The target is bacterial aspartate 1-decarboxylase.

Target sequence: MKKSFLSSKIHKATVTDTQLDYEGSCEIDISLLNAAGISVHEKVDIYNITNGERFTTYAIEGKPETGNICLNGACCHKASIGDKIIICTYADMDIKEIKNHKPKIIHVDDKNRILDSNNFDNMSLVE

Starting binder sequence: GGGRRRRLRRRRRRDLKIEPYYIRQYAKFKRKAKKTKTPKMRRFFEKKIRETEEELAEVRRRLAEIEAELQ

A model of the two together, with the target as the first chain:
């Protein structure tokens, strides 16, 4: 039996741009995607802390090491530049896999730079 | 001095990541411009292609300058 579990999270990121005329997607600095273990074209659920909106889209590659996060298409009606968001992915896992599963969670500053702390990895596993 | 060379190497490392990103973006927008059926979207992708060409030229220029200074 498979259940859906948190796979990756980018916590409290800042929306840096919007582009209405492009296909619906979330363009994310590829360095952030790599650090969070999110693949290009992977489904992402986005929760807007600032306004309470929730929506689903997919990740596309953004310019590396810029901190850019751009919402494209209709989802830009759900956020404004400067909004704080949580970007999540989920994976279907067999119950046997759950025991060894450790979601990848990254925290970023106001410029979407990864906060350098070994404690985040440990805190993700705190039990 | 040594600080300048260290900064140049950091810039090179960053730009070596940025260049292939723009190469991929160029290929993507070329495909989308070819596939689109509407003039509005074709103009949008053509604009993106031009912007990507400008960015790619700029990063290549920076890399050439850095390589010359480090040689």
């Amino acid at each position: 039996m498979k259940k859906s579990f948190l796979s990756s999270k980018i916590h409290k990121a800042t929306v840096t741009d919007t582009q209405l005329d492009y296909e619906g997607s979330c363009e994310i600095d590829i360095s952030l995607l790599n650090a969070a273990g999110i693949s290009v074209h992977e489904k992402v659920d986005i929760y807007n802390i600032t306004n309470g909106e929730r929506f689903t889209t997919y990740a596309i590659e953004g310019k590396p090491e810029t901190g850019n996060i751009c919402l494209n298409g209709a989802c830009c009606h759900k956020a404004s530049i400067g909004d704080k968001i949580i970007i999540c992915t989920y994976a279907d896992m067999d119950i046997k896999e759950i025991k060894n599963h450790k979601p990848k969670i990254i925290h970023v500053d106001d410029k979407n730079r990864i906060l350098d702390s070994n404690n985040f990895d440990n805190m993700s596993l705190v039990e | 001095g040594g600080g300048r060379r260290r900064r140049l190497r950091r810039r090179r490392r960053r730009d070596l990541k940025i260049e292939p990103y723009y190469i991929r973006q160029y290929a993507k927008f070329k495909r989308k411009a070819k596939k689109t059926k509407t003039p509005k979207m074709r103009r949008f992708f053509e604009k993106k292609i031009r912007e990507t060409e400008e960015e790619l030229a700029e990063v290549r220029r920076r890399l050439a300058e850095i390589e010359a200074e480090l040689q």

Every complex here is a computed model, and every binding outcome is a prediction rather than a measurement.

Candidate 1 makes two substitutions in the starting binder, p.Phe29Val and p.Met41Glu. Phe29, in the first helix, rests against target Tyr22, while Met41, in the second, only grazes target Asp21. The candidate is predicted to bind far worse, and the model finds no reliable placement for it. Valine may be too short to cover the tyrosine ring, and glutamate may repel the aspartate, but the effects cannot be separated.

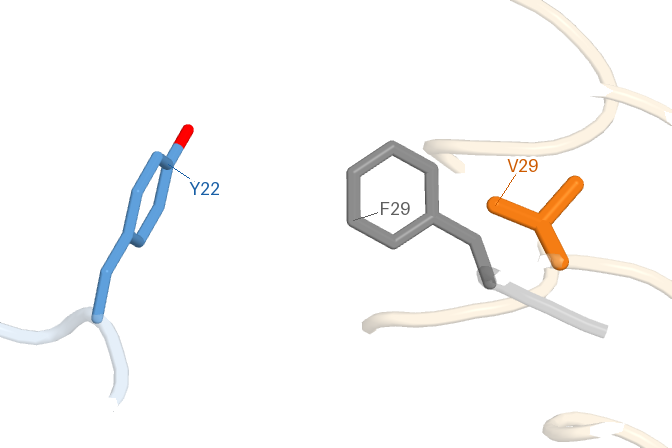
Binder p.Phe29Val beside target Tyr22, with the old side chain in gray, the new one in orange and the target in blue. In every panel, a dashed line is a polar contact in that particular model; the text goes by what most predictions agree on, which may be fewer bonds.

Candidate 2 combines p.Lys32Val and p.Lys48Asp. Binder Lys32 lies against target Tyr22 and forms a salt bridge with target Glu23, and binder Lys48 brushes target Gln19. The modelled interaction gets much weaker. No dependable complex emerges, plausibly because the binder loses positive charge and gains an acid near an already acidic target loop.

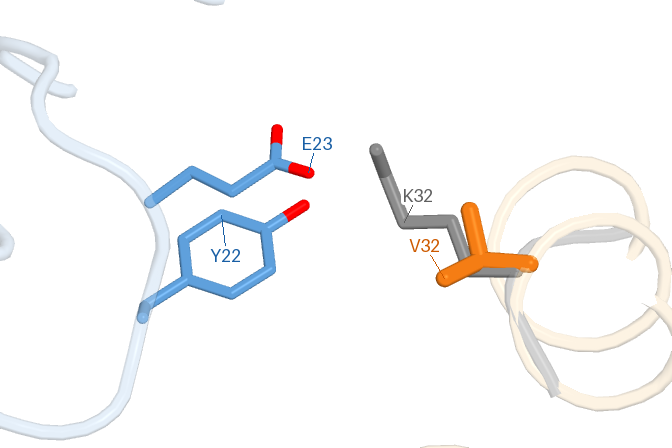
Binder p.Lys32Val, overlaid on the earlier pose, with target Tyr22 and Glu23.

Candidate 3 carries p.Tyr21Trp and p.Arg24Gln in the first helix. Binder Tyr21 lies along target Glu61, Gly62, Lys63 and Pro64, and binder Arg24 pairs with the charge of that Glu61. Predicted affinity decreases. The tryptophan keeps most of the tyrosine's contacts and hydrogen-bonds to the backbone of target Gly62, but neither new residue holds target Glu61, and binder Lys17 slips off target Pro64. These losses probably outweigh the added bond.

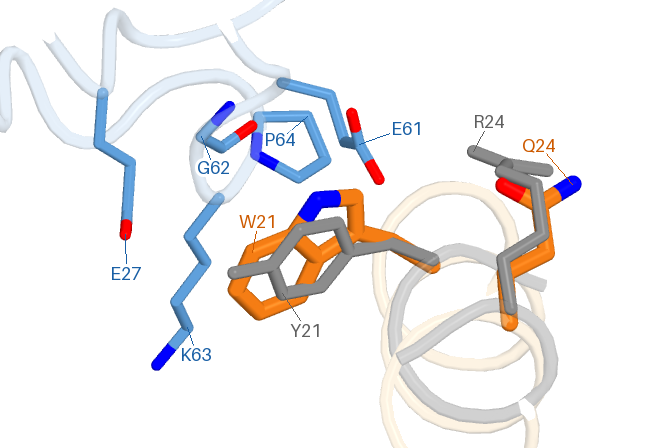
Binder p.Tyr21Trp and p.Arg24Gln with target Glu27 and Glu61 through Pro64.

Candidate 4 introduces p.Lys17Leu and p.Lys30Arg. Binder Lys17 touches target Pro64 and makes a salt bridge to target Glu65, whereas binder Lys30 has no lasting partner on the target. Predicted affinity is essentially unchanged, so the starting design remains the current lead. Leu17 sits against target Pro64 and Glu65, and binder Phe44 loses touch with target Gln19. Nonpolar contact may roughly compensate for the missing salt bridge.

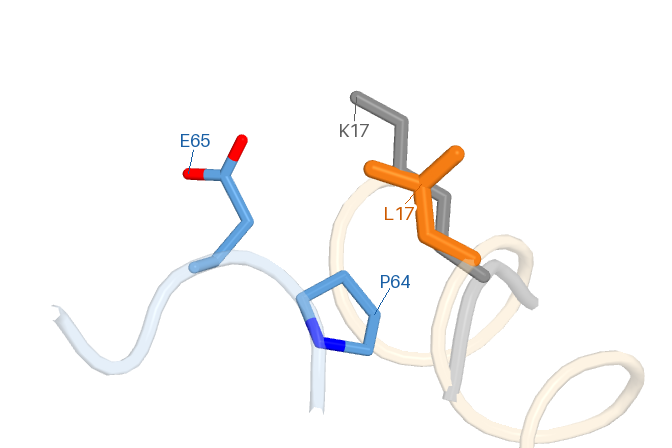
Binder p.Lys17Leu with target Pro64 and Glu65.

Candidate 5 pairs p.Tyr21Val with p.Tyr22Gln. Binder Tyr21 covers the target from Glu61 to Pro64, and the binder's own Tyr22 leans on target Lys63 and hydrogen-bonds to it. The modelled interface deteriorates sharply, leaving no trustworthy arrangement of the chains. Removing both neighbouring rings likely takes away too much contact surface.

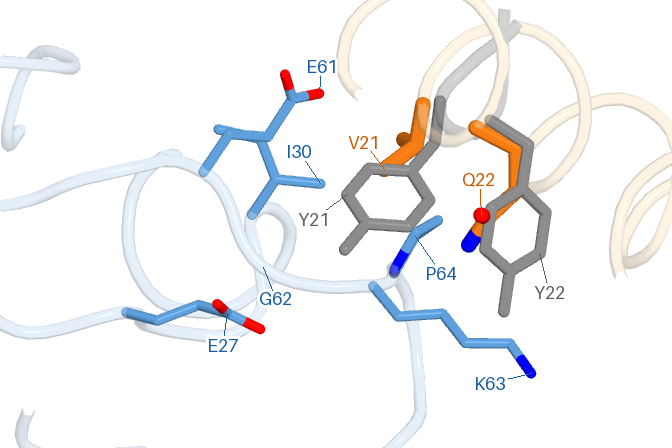
Binder p.Tyr21Val and p.Tyr22Gln, overlaid on the earlier pose, with target Glu27, Ile30 and Glu61 through Pro64.

Candidate 6 has p.Tyr21Thr alone, replacing the binder ring that spans target Glu61 to Pro64. It is predicted to bind far worse and cannot be placed with any certainty. Threonine retains a hydroxyl, so what is missing is probably the reach and flat face of the ring.

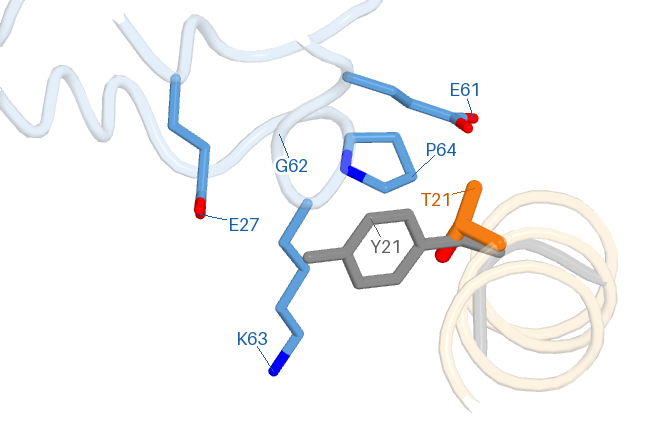
Binder p.Tyr21Thr, overlaid on the earlier pose, with target Glu27 and Glu61 through Pro64.

Candidate 7 joins p.Lys17Leu to p.Tyr22Asp. In the current lead, Lys17 meets target Pro64 and Glu65, and binder Tyr22 engages target Lys63. The modelled interaction gets stronger, and both substitutions are carried forward. Leu17 again lies on target Pro64 and Glu65, while Asp22 makes no persistent target contact. Target Lys63 acquires other interactions: its backbone hydrogen-bonds with binder Tyr21, and it forms a close salt bridge with binder Glu55. Since p.Lys17Leu brings no evident gain in candidate 4, removing the bulky tyrosine may be what allows this rearrangement, although p.Tyr22Asp is not tested alone.

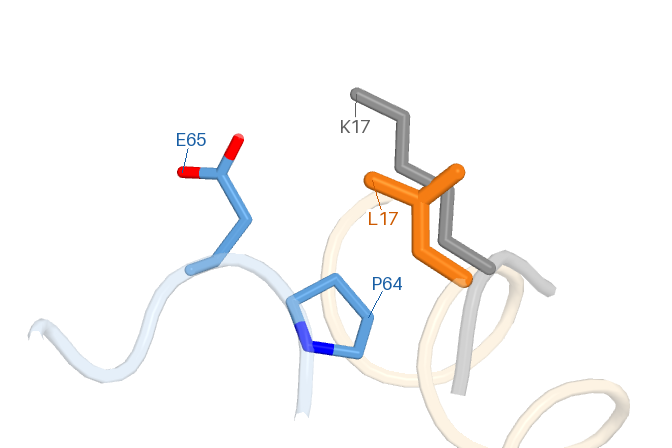
Binder p.Lys17Leu next to target Pro64 and Glu65.

Candidate 8 applies p.Tyr21Asn to the current lead, where Tyr21 both covers target Glu61 to Pro64 and bonds to the backbone of target Lys63. Predicted affinity decreases steeply, with no well-defined complex. Asparagine can form hydrogen bonds but is presumably too small to fill the same space.

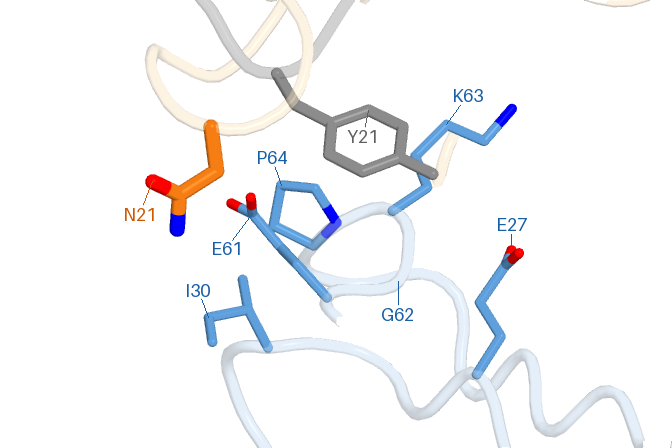
Binder p.Tyr21Asn, overlaid on the earlier pose, with target Glu27, Ile30 and Glu61 through Pro64.

Candidate 9, p.Tyr21Lys, replaces the same binder tyrosine over target Glu61 to Pro64. The modelled interaction becomes far weaker, and the binder's position is unresolved. Lysine offers length and a charge opposite to the nearby glutamates, yet a flexible chain apparently cannot stand in for a rigid ring.

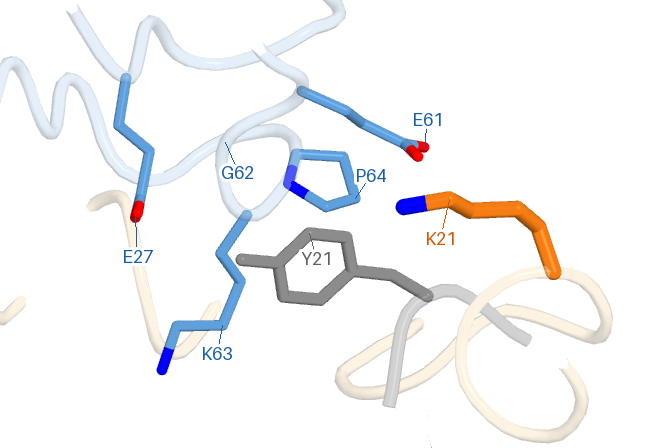
Binder p.Tyr21Lys, overlaid on the earlier pose, with target Glu27 and Glu61 through Pro64.

Candidate 10 alters the second helix with p.Phe44Ile and p.Phe45Tyr. Both phenylalanines touch target Tyr22, and Phe44 also meets target Asp21. The modelled interface improves, making this the current lead. Ile44 stays against target Asp21, while Tyr45 keeps the contact with target Tyr22 and adds a hydrogen bond to target Glu23. Binder Lys48 now bonds to target Gln19 and rests on target Tyr22. The added hydroxyl suits this acidic loop, and the smaller isoleucine may make room for the lysine, but either substitution could account for the gain.

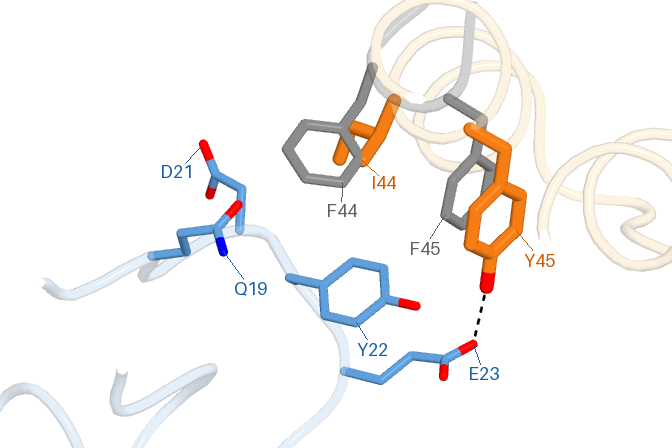
Binder p.Phe44Ile and p.Phe45Tyr with target Gln19, Asp21, Tyr22 and Glu23.

Candidate 11 contains p.Tyr21Arg and p.Lys48Met. Binder Tyr21 lies across target Glu61 to Pro64, and binder Lys48 contacts target Gln19 and Tyr22. The candidate is predicted to bind much worse, and no credible binding geometry remains. Losing the tyrosine could be enough, judging by the earlier single substitutions, though methionine also cannot reproduce the lysine's hydrogen bond.

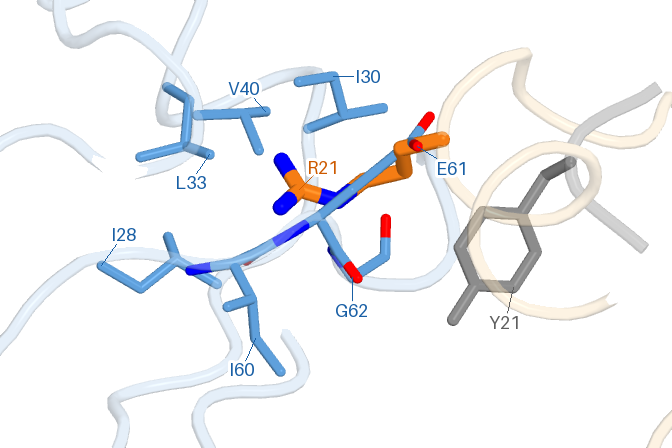
Binder p.Tyr21Arg, overlaid on the earlier pose, with target residues including Ile28, Ile30, Ile60, Glu61 and Gly62.

Candidate 12 brings in p.Leu17Phe and p.Lys40Phe. Binder Leu17 sits on target Pro64 and Glu65, and binder Lys40 lies against target Asp21 in a salt bridge. Predicted affinity decreases greatly. The binder adopts a different pose, with Phe40 against target Lys111 and Phe17 lacking a stable partner. The lost charge pair, the extra bulk at position 17, or both may disfavor the original fit.

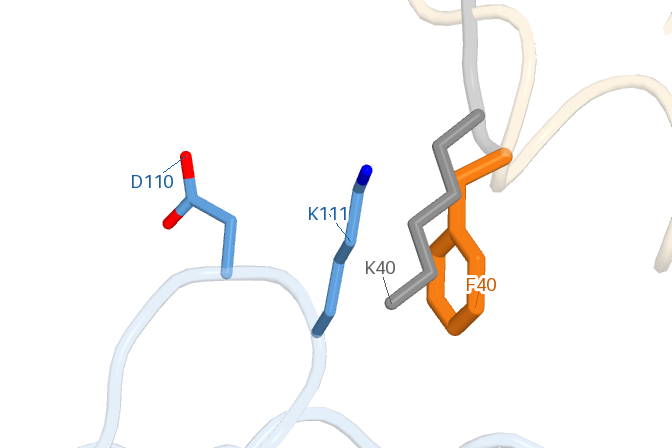
Binder p.Lys40Phe with target Asp110 and Lys111, the old binder superimposed on the new pose.

Candidate 13 makes the single substitution p.Ile18Phe, at a first-helix position that touches target Lys63 and Pro64. It is predicted to bind better and becomes the current lead. Phe18 retains target Lys63 and exchanges Pro64 for Thr66, suggesting that the larger ring reaches useful surface farther along the target loop.

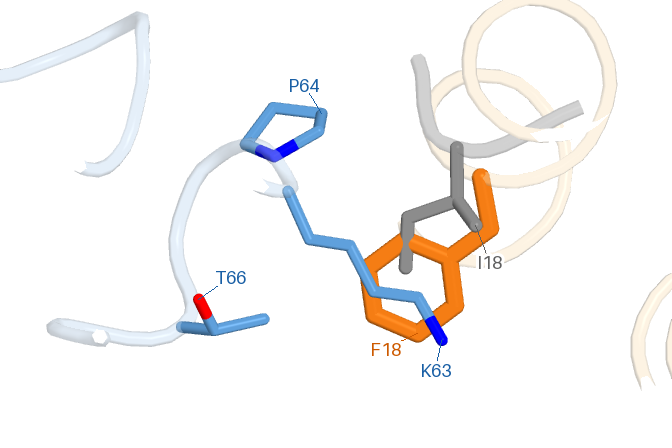
Binder p.Ile18Phe with target Lys63, Pro64 and Thr66.

Candidate 14 combines p.Lys32His and p.Lys40Met. These binder lysines form salt bridges with target Glu23 and Asp21, respectively. The modelled interface deteriorates severely, and the binder has no reliable placement. Histidine is shorter and mostly uncharged, and methionine is neutral, so the acidic loop probably loses needed countercharge.

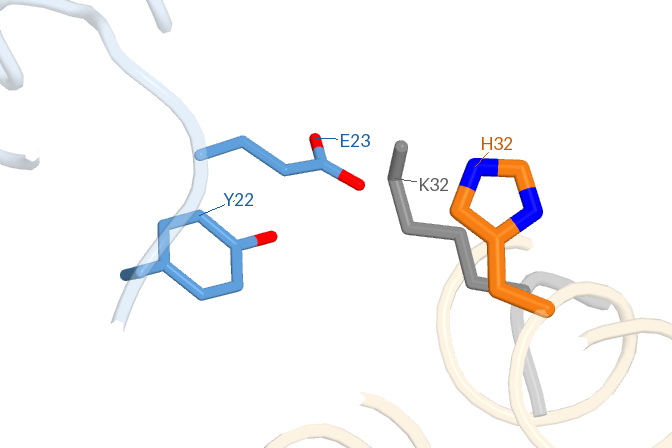
Binder p.Lys32His, overlaid on the earlier pose, with target Tyr22 and Glu23.

Candidate 15 places p.Thr38Arg in the loop between the binder's helices, where the threonine has no sustained target contact. The modelled interaction gets much weaker, and no convincing complex forms. The contacts do not explain this, though a disturbed turn between the helices is one possibility.

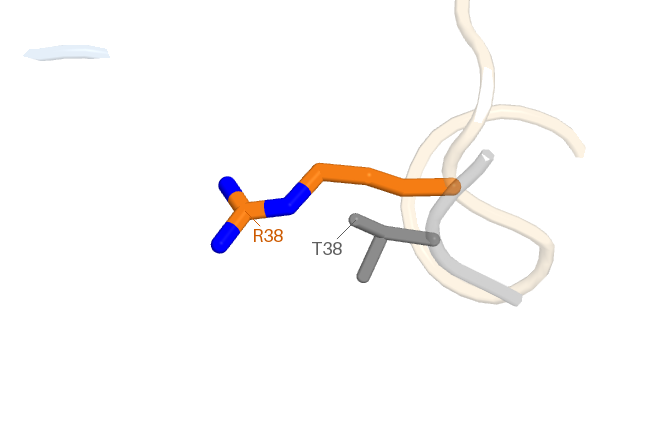
Binder p.Thr38Arg, overlaid on the earlier pose, with no target residue near enough to draw.

Candidate 16 carries p.Arg11Leu and p.Arg61Ala, one in each binder helix. Neither arginine consistently touches the target. Predicted affinity stays about level, and the current lead is kept. The replacements also make no lasting target contact, which likely explains the tolerance.

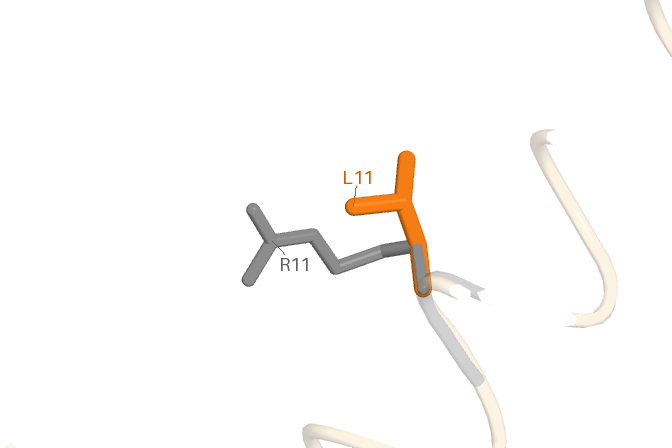
Binder p.Arg11Leu, with the old binder superimposed on the new pose and no target residue near enough to draw.

Candidate 17 couples p.Phe18Ile with p.Glu53Lys. Binder Phe18 rests on target Lys63 and Thr66, while binder Glu53 has no regular target partner. The candidate is predicted to bind worse. Ile18 returns to target Lys63 and Pro64, Lys53 finds no partner, and binder Lys40 gains packing against target Asp21. The result mirrors candidate 13 and points to the lost ring, although the charge reversal may contribute.

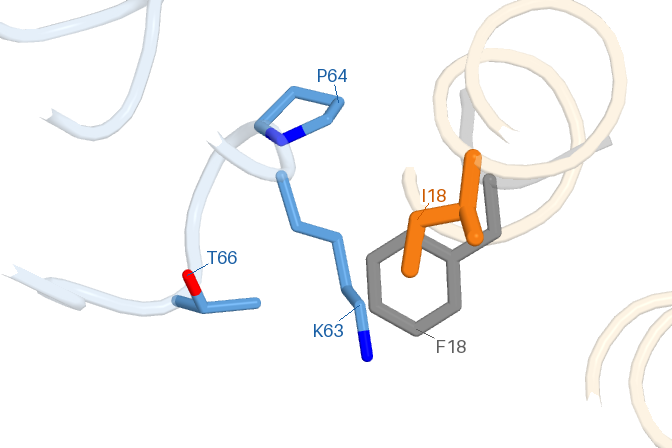
Binder p.Phe18Ile with target Lys63, Pro64 and Thr66.

The best design overall is candidate 13, which carries p.Lys17Leu, p.Ile18Phe, p.Tyr22Asp, p.Phe44Ile and p.Phe45Tyr. It is predicted to bind far better than the starting binder, and its interface is modelled with confidence.

Final binder sequence: GGGRRRRLRRRRRRDLLFEPYDIRQYAKFKRKAKKTKTPKMRRIYEKKIRETEEELAEVRRRLAEIEAELQ

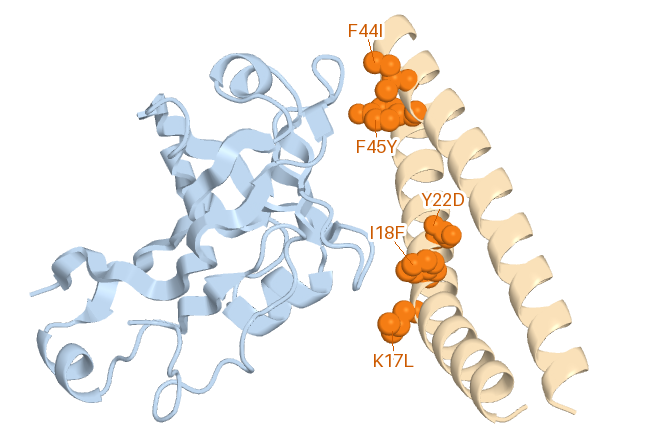
The whole final complex, with the target in pale blue, the binder in pale orange and the side chains that differ from the start as orange spheres.

The predictions favor a binder that holds two target patches with aromatic rings flanked by complementary charges. Along target Glu61 to Thr66, they favor tyrosine at binder position 21, where every replacement tried, alone or paired, fares worse. Phenylalanine is preferred to isoleucine at 18, and leucine is accommodated at 17. Binder Arg13, Arg24 and Glu55 supply salt bridges to target Glu65, Glu61 and Lys63, respectively, while binder position 22 need not touch the target.

Along target Gln19 to Glu23, the favored arrangement surrounds target Tyr22 with binder Phe29, Ile44 and Tyr45, the last also hydrogen-bonding to target Glu23. Lysines at binder positions 32, 40 and 48 engage target Glu23, Asp21 and Gln19. The evidence on this patch comes from paired substitutions, so individual contributions are less certain. The predictions argue against removing those lysines, giving up the rings at binder positions 21 and 29, or putting arginine in place of Thr38 in the binder's connecting loop.